Mutating an antibody Fv against a Clostridiaceae DUF86 domain-containing protein

The starting design was an antibody Fv seated on a mostly helical face of a DUF86 domain-containing protein from Clostridiaceae.

Target: MNKERLIKIIEDMQECIVDINECLELLATRKDDKLIIKLSKSSLRQLFVSFHTILEDLCSIVLKEIKKYKIGITLHDSLIILKENGIINEETYVFLEKSRLLRNRISHRYKEPKHEELIEHILTYNNKFEEIVKIAKAYLRD

Starting design: VH: QVQLQQSGAELVRPGTSVKVSCKASGYISVLGLIEWIKQRPGQGLEWIGVISVRYGLTNYNEKFRVKATLTADKSSSTAYMQLSSLTSDDSAVYFCARYLPFYWGQGTLVTVSA VL: DIVMTQAAPSVPVTPGESVSISCRSSKSLYDKWIGYPVFWFLQRPGQSPQVLIYRGSNRASGVPDRFSGSGSGTAFTLRISRVEAEDVGVYYCMQPFESRLTFGSGTRLEIK

Predicted starting complex, target first:
């Protein structure tokens, strides 16, 4: 396993999670600042998409370690393999699958999630984002 | 983790200006908010204002709108606060802080002395 | 402007005992997404403040579980169980709503 690459993936994910949480806080505390609210809303969508891009990189490096990686593998199939191999539990799989489907809707003009739907998802699973970082960090100890 | 390093203590005369810096090391968040807070000797904490290092957006406590000017240099990740027309009431420790996670710089002592 | 009031300027405590520090806001601070986002800071003598509690009840990284935050409406409490000598300092509550930070006046914790 390339540990330098894994360290970078973990750092990127942690920074993304920090930014997501900043946007959530500002949407609550800066309601009277139209520009901050607008920037926080658009940033939150971009960060949510970025989280999944980073997740794809993480899945790739882990699947290569367990010799289950295939060129062109989808995030959906990656999550199934990770669950089947006991790397993520059912609860984490449900979170990530719901998250993936919501991410896919963001770029779709007439299926785009409402801002409130995105916030509800992130708050419902807020503690699960850090669990992904914890799982990734376990691979640095080998 | 973000660390905030502030410029050193200043001993200045009434009627002059002073500029305090706050350099962030590590990851700065998507908006890069840096708060500025005043603490007079033996007294509490008073919010001066906030600047977005990434966008240059500012919001001031109205009490400080004339006294303080907040600027930033995005390329060096540095926020600045200039205090103008200094009086003895401006003698204080001035903190910068990152908003989330909330982390404080070490403070800069400004002493205004005739 | 939202005013944060810490009515007690100091609280004496015997090491090993528990203490509560109170803070009141001039209006409700509730948000449906983040709850009651009151922060608690400790400033030890000669040091910068450090965050203890954020978003009402969340401990900052490295803060012992003997520190807890609670509250609702306009009344907020920092509880310190099993107080240690290193807990000496001034405790501030803070709120971040309406695009400004406002702090309580501080409560000094004194070891008897």
């Amino acid at each position: 396993m390339n540990k330098e690459r894994l360290i970078k993936i973990i750092e990127d994910m942690q920074e993304c999670i920090v930014d997501i949480n900043e946007c959530l806080e500002l949407l609550a505390t800066r309601k009277d600042d139209k520009l901050i609210i607008k920037l926080s809303k658009s940033s939150l969508r971009q960060l949510f998409v970025s989280f999944h891009t980073i997740l794809e990189d993480l899945c790739s490096i882990v699947l290569k370690e367990i010799k289950k990686y295939k060129i062109g593998i989808t995030l959906h199939d990656s999550l199934i393999i990770l669950k089947e191999n006991g790397i993520i539990n059912e609860e984490t799989y449900v979170f990530l699958e719901k998250s993936r489907l919501l991410r896919n809707r963001i770029s779709h003009r007439y299926k785009e999630p409402k801002h409130e739907e995105l916030i509800e998802h992130i708050l419902t699973y807020n503690n699960k984002f850090e669990e992904i970082v914890k799982i990734a960090k376990a691979y640095l100890r080998d | 983790q973000v660390q905030l390093q502030q410029s050193g203590a200043e001993l200045v005369r009434p009627g002059t200006s002073v500029k305090v810096s706050c350099k962030a090391s590590g990851y700065i968040s998507v908006l890069g908010l840096i708060e500025w807070i005043k603490q007079r000797p033996g007294q509490g904490l008073e919010w001066i204002g906030v600047i977005s290092v990434r966008y240059g957006l500012t919001n001031y406590n109205e009490k400080f709108r004339v006294k303080a000017t907040l600027t930033a240099d995005k390329s060096s990740s540095t926020a600045y606060m200039q205090l103008s027309s200094l009086t003895s009431d401006d003698s204080a420790v001035y903190f910068c802080a990152r908003y989330l996670p909330f982390y404080w710089g070490q403070g800069t002592l400004v002493t205004v002395s005739a | 402007d939202i005013v944060m009031t810490q009515a007690a300027p100091s609280v004496p405590v015997t090491p090993g005992e528990s203490v509560s520090i109170s803070c009141r806001s001039s209006k409700s601070l509730y948000d449906k997404w983040i709850g009651y986002p009151v922060f608690w800071f400790l400033q030890r003598p000669g040091q910068s403040p450090q965050v203890l509690i954020y978003r009402g009840s969340n401990r900052a990284s490295g803060v012992p579980d003997r520190f807890s935050g609670s509250g609702s409406g306009t009344a907020f409490t920092l509880r310190i169980s099993r107080v240690e000598a290193e807990d000496v300092g001034v405790y501030y509550c803070m709120q971040p709503f309406e695009s400004r930070l406002t702090f309580g006046s501080g409560t000094r914790l004194e070891i008897k």

Binder residues carry H: (heavy) or L: (light), target residues have no prefix, and numbering is sequential along each chain. All structures were predicted, and each mutation's effect was inferred from the modelled interface rather than measured.

The heavy chain covered hydrophobic Leu26, Leu35, Ile36 and Leu39 and hydrogen-bonded to acidic Asp19, Glu22 and Glu25. The light chain held Thr29 backbone to backbone and laid L:Trp33 against Ile119 and Leu123. Salt bridges joined H:Glu35 to Arg30, L:Asp31 to Lys31, and L:Arg55 to Glu25. Each mutant was compared with the parent sequence, meaning the best design up to that point.

1. H:Y99H replaced a CDR-H3 tyrosine that lay against Glu25 and Leu26 and hydrogen-bonded to Glu25. My guess from the prediction is that it left binding about unchanged, and the tyrosine stayed. Histidine kept the packing without the hydrogen bond, suggesting that the bond added little.

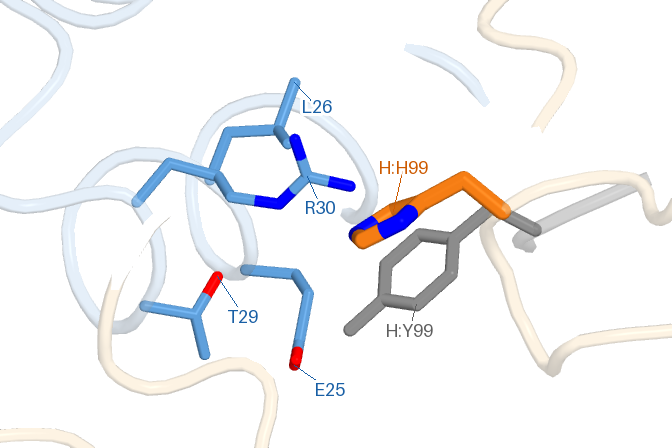
H:Y99H beside Glu25, Leu26, Thr29 and Arg30, with the old side chain gray, the new one orange and target residues blue. Here and below, any dashes link polar atoms that lie close in one sampled model; a bond that most other predictions lack is treated as absent in the text.

2. H:L100Y changed the neighbouring leucine, which rested on Glu22 and Glu25. The predicted effect was stronger binding, and this mutant became the parent sequence. Tyrosine reached Val18 and Asn21 as well as Glu22. Its broad ring and polar tip probably suited this partly polar helix surface better.

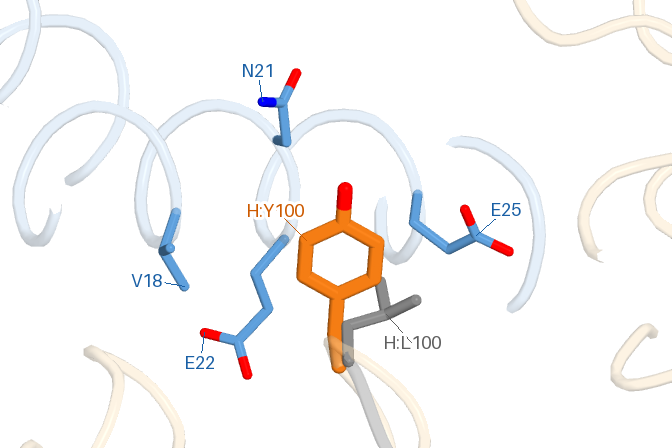
H:L100Y with Val18, Asn21, Glu22 and Glu25.

3. H:V30N altered a CDR-H1 valine that touched Asp19 and bonded through its backbone to Asp19 and Glu22. With asparagine swapped in, predicted binding ended up much like the parent's, so valine remained. Asparagine gained a hydrogen bond to Ser43 but lost the one to Glu22, possibly an even trade, though contacts also shifted elsewhere.

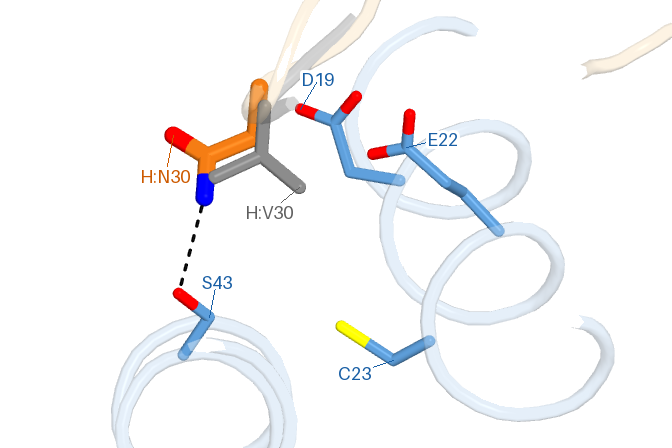
H:V30N among Asp19, Glu22, Cys23 and Ser43.

4. H:E35Y exchanged the CDR-H1 glutamate that paired with Arg30. In the model, this mutant engaged the target about as strongly as the parent sequence, and it was not kept. Tyrosine only grazed Arg30, so the salt bridge seemed dispensable, perhaps because pairing charges costs them favorable contact with water.

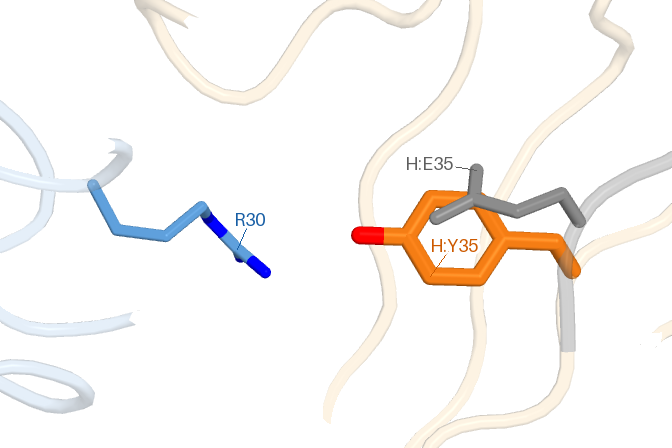
H:E35Y near Arg30.

5. H:L57H replaced a CDR-H2 leucine that leaned on Leu35. Here, computed binding got better, and the mutation was carried forward. Histidine kept Leu35, added packing against Asp33 and Ile36, and hydrogen-bonded to Asp33. A polar ring plausibly fitted this boundary between an acidic loop and a hydrophobic helix.

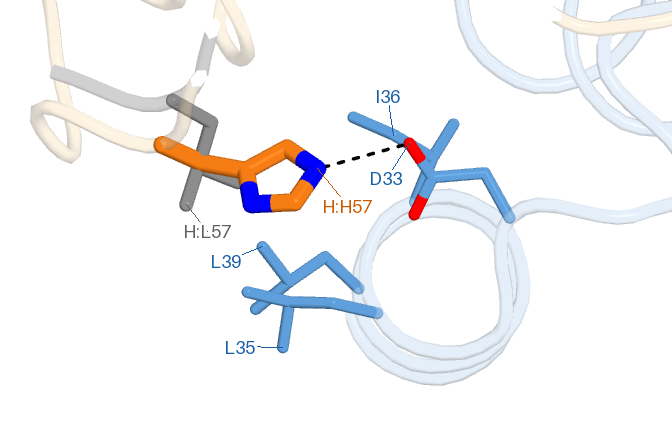
H:L57H with Asp33, Leu35, Ile36 and Leu39.

6. L:D31E lengthened a CDR-L1 aspartate that touched Ala28 and formed a salt bridge with Lys31. My reading of the model is that binding hardly moved, so aspartate stayed. Glutamate preserved both the bridge and the Ala28 contact, suggesting that either acid could do the job.

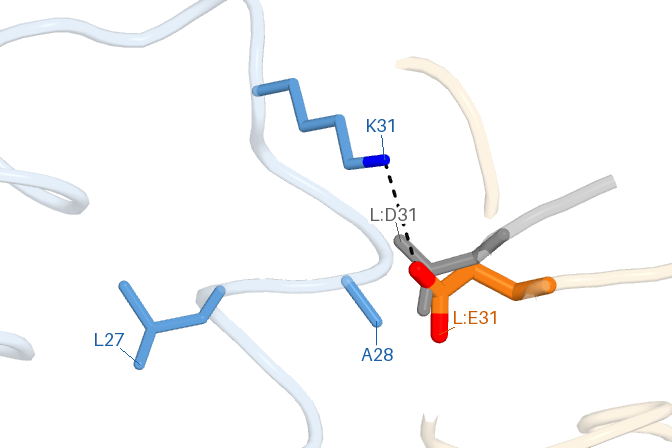
L:D31E alongside Leu27, Ala28 and Lys31.

7. H:E35R reversed the charge of the glutamate paired with Arg30. The expected result was binding neither stronger nor weaker, and the parent sequence stood. Arginine found no stable partner on the target, while H:Asn59 picked up a hydrogen bond to Arg30. As with tyrosine here, the original bridge appeared unnecessary.

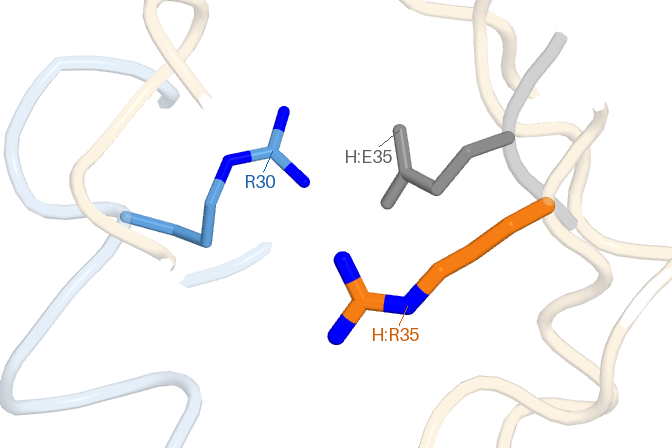
H:E35R shown with Arg30.

8. H:Y100N shortened the tyrosine that by then spanned Val18, Asn21, Glu22 and Glu25. With asparagine in place, the Fv ended up a weaker predicted binder, so tyrosine was retained. Asparagine only brushed those residues, implying that polarity could not substitute for the ring's surface.

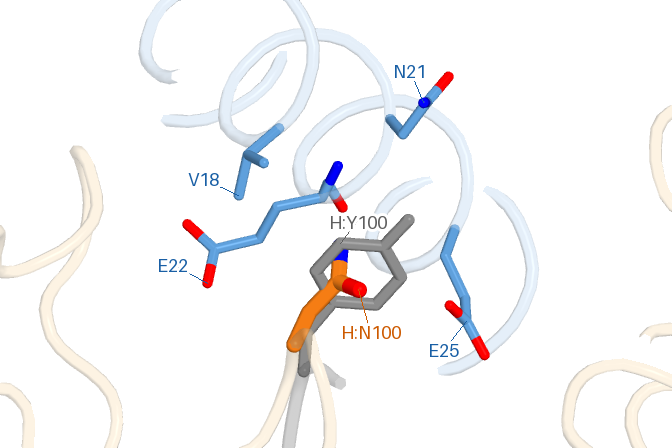
H:Y100N beside Val18, Asn21, Glu22 and Glu25.

9. H:Y100K put a positive charge where that tyrosine covered the same stretch, including both glutamates. This mutant was modelled to engage the target less strongly than the parent sequence and was dropped. Lysine just skimmed Val18, and H:Tyr99 lost its bond to Glu25. Packing apparently mattered more here than complementary charge.

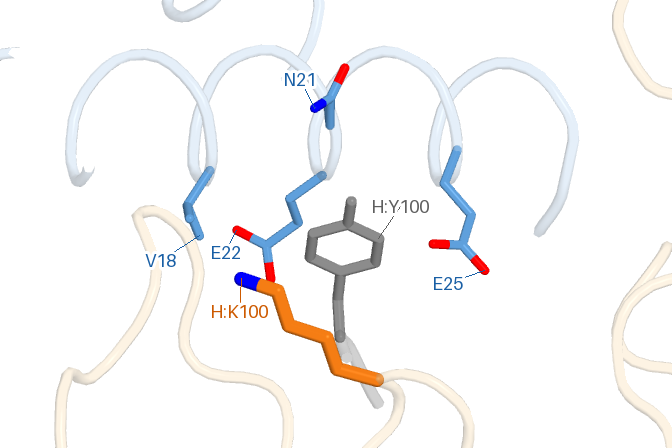
H:Y100K with Val18, Asn21, Glu22 and Glu25.

10. H:Y99F removed the hydroxyl that bonded to Glu25 from the ring resting on Glu25 and Leu26. As for predicted binding, it stayed about where it was, and the mutation was not adopted. Phenylalanine contacted both residues plus Thr29. Together with the histidine result, this suggested that a ring was enough.

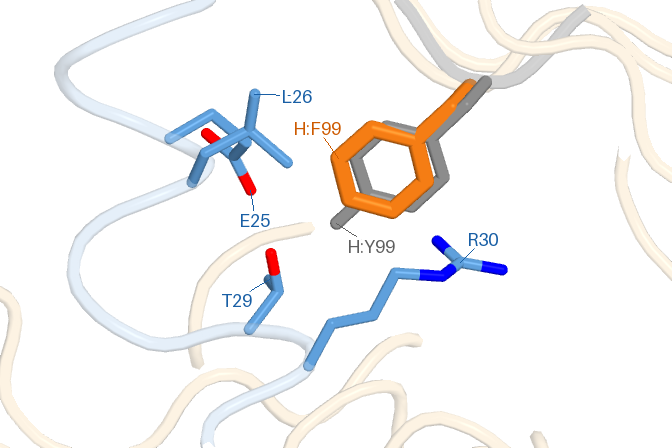
H:Y99F among Glu25, Leu26, Thr29 and Arg30.

11. H:L31Y enlarged a CDR-H1 leucine that nestled against Leu26 and Leu39 and bonded through its backbone to Glu22. Going by the prediction, my guess is that it weakened binding, and leucine stayed. Tyrosine kept those contacts and added packing on Glu22, but H:Tyr55 came off Leu39 and H:Tyr100 off Val18. The extra bulk may have displaced its neighbours.

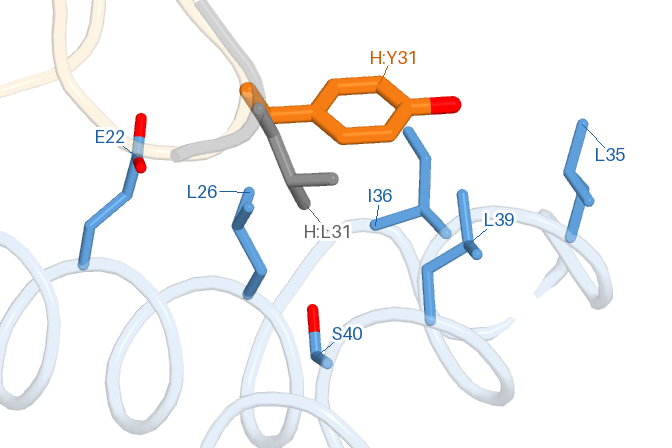
H:L31Y with Glu22, Leu26, Leu35, Ile36, Leu39 and Ser40.

12. L:R55Y replaced the CDR-L2 arginine that lay against Glu25 in a salt bridge. The computed effect was far weaker binding, and the mutant was discarded. The Fv could not be placed reliably, so its new contacts were unknown. Losing the positive partner for Glu25 was a plausible cause, though a poorly fitting ring could also have contributed.

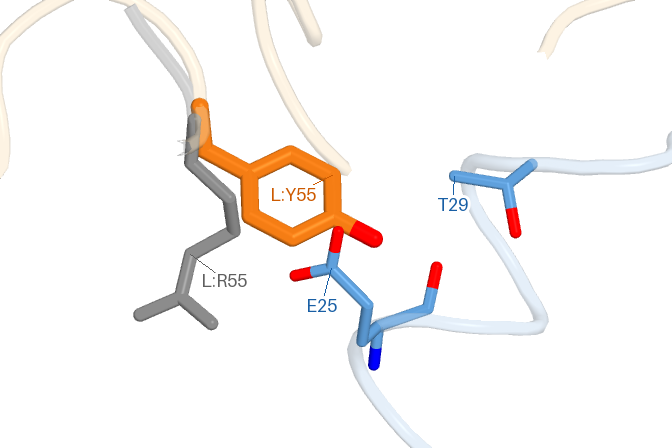
L:R55Y laid onto the parent's pose, with Glu25 and Thr29.

13. H:S52L changed a CDR-H2 serine that had no consistent contact with the target. With leucine swapped in, the Fv ended up a stronger predicted binder and became the parent sequence. Leucine reached Ile36, probably extending coverage of the hydrophobic patch enough to outweigh H:Tyr100 slipping off Val18.

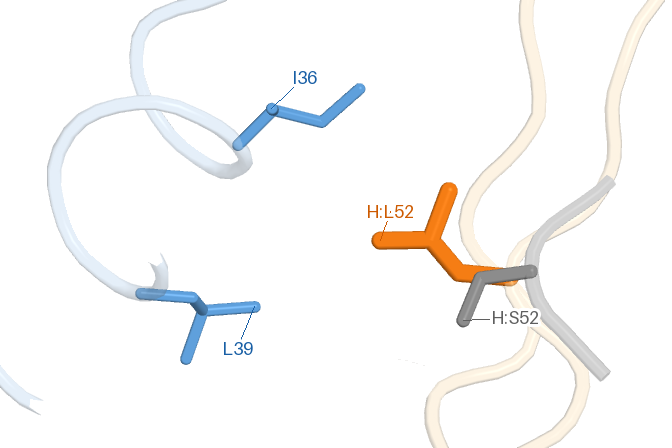
H:S52L near Ile36 and Leu39.

14. L:F97H replaced a CDR-L3 phenylalanine that sat on Ala28 and Thr29. This mutant was predicted to engage the target about as strongly as the parent sequence, which was kept. Histidine made only glancing contact with either residue, so that packing probably contributed little.

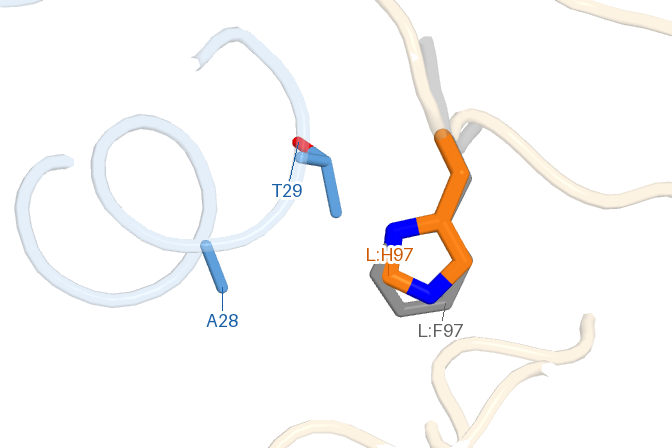
L:F97H beside Ala28 and Thr29.

The best design overall carried H:S52L/H:L57H/H:L100Y. It was predicted to bind far better than the starting design, with a confidently modelled interface.

Final design: VH: QVQLQQSGAELVRPGTSVKVSCKASGYISVLGLIEWIKQRPGQGLEWIGVILVRYGHTNYNEKFRVKATLTADKSSSTAYMQLSSLTSDDSAVYFCARYYPFYWGQGTLVTVSA VL: DIVMTQAAPSVPVTPGESVSISCRSSKSLYDKWIGYPVFWFLQRPGQSPQVLIYRGSNRASGVPDRFSGSGSGTAFTLRISRVEAEDVGVYYCMQPFESRLTFGSGTRLEIK

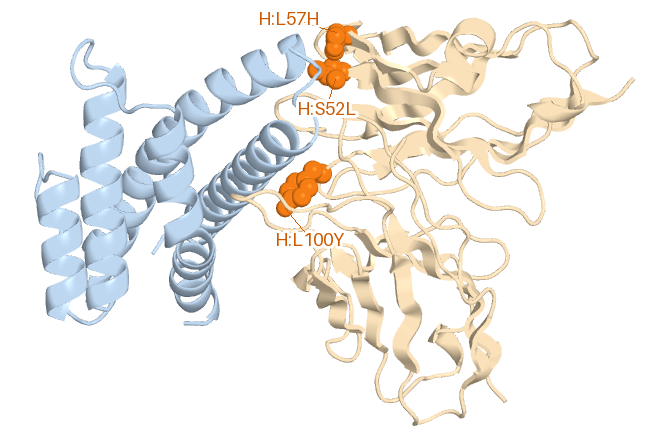
The whole final complex, with the target pale blue, the binder pale orange and the H:S52L/H:L57H/H:L100Y side chains as orange spheres.

The predictions favored broader coverage of this target, with side chains matched to each surface. That meant a large aromatic at H:100 along Asn21, Glu22 and Glu25, an aliphatic residue at H:52 against Ile36, and a hydrogen-bonding ring at H:57 where Asp33 met Leu35 and Ile36. They also favored keeping leucine at H:31 against Leu26 and Leu39 and, most strongly, arginine at L:55 opposite Glu25.

H:30, H:35, H:99, L:31 and L:97 tolerated the substitutions tried without improving, so a salt bridge or hydrogen bond alone did not mark a position as essential. H:Tyr27, L:Trp33 and the CDR-L3 backbone bonds to Thr29 remained in the interface but were never tested directly. The changes to avoid, by these predictions, were extra bulk at H:31, a small polar or flexible charged residue at H:100, and trading L:Arg55 for a neutral ring.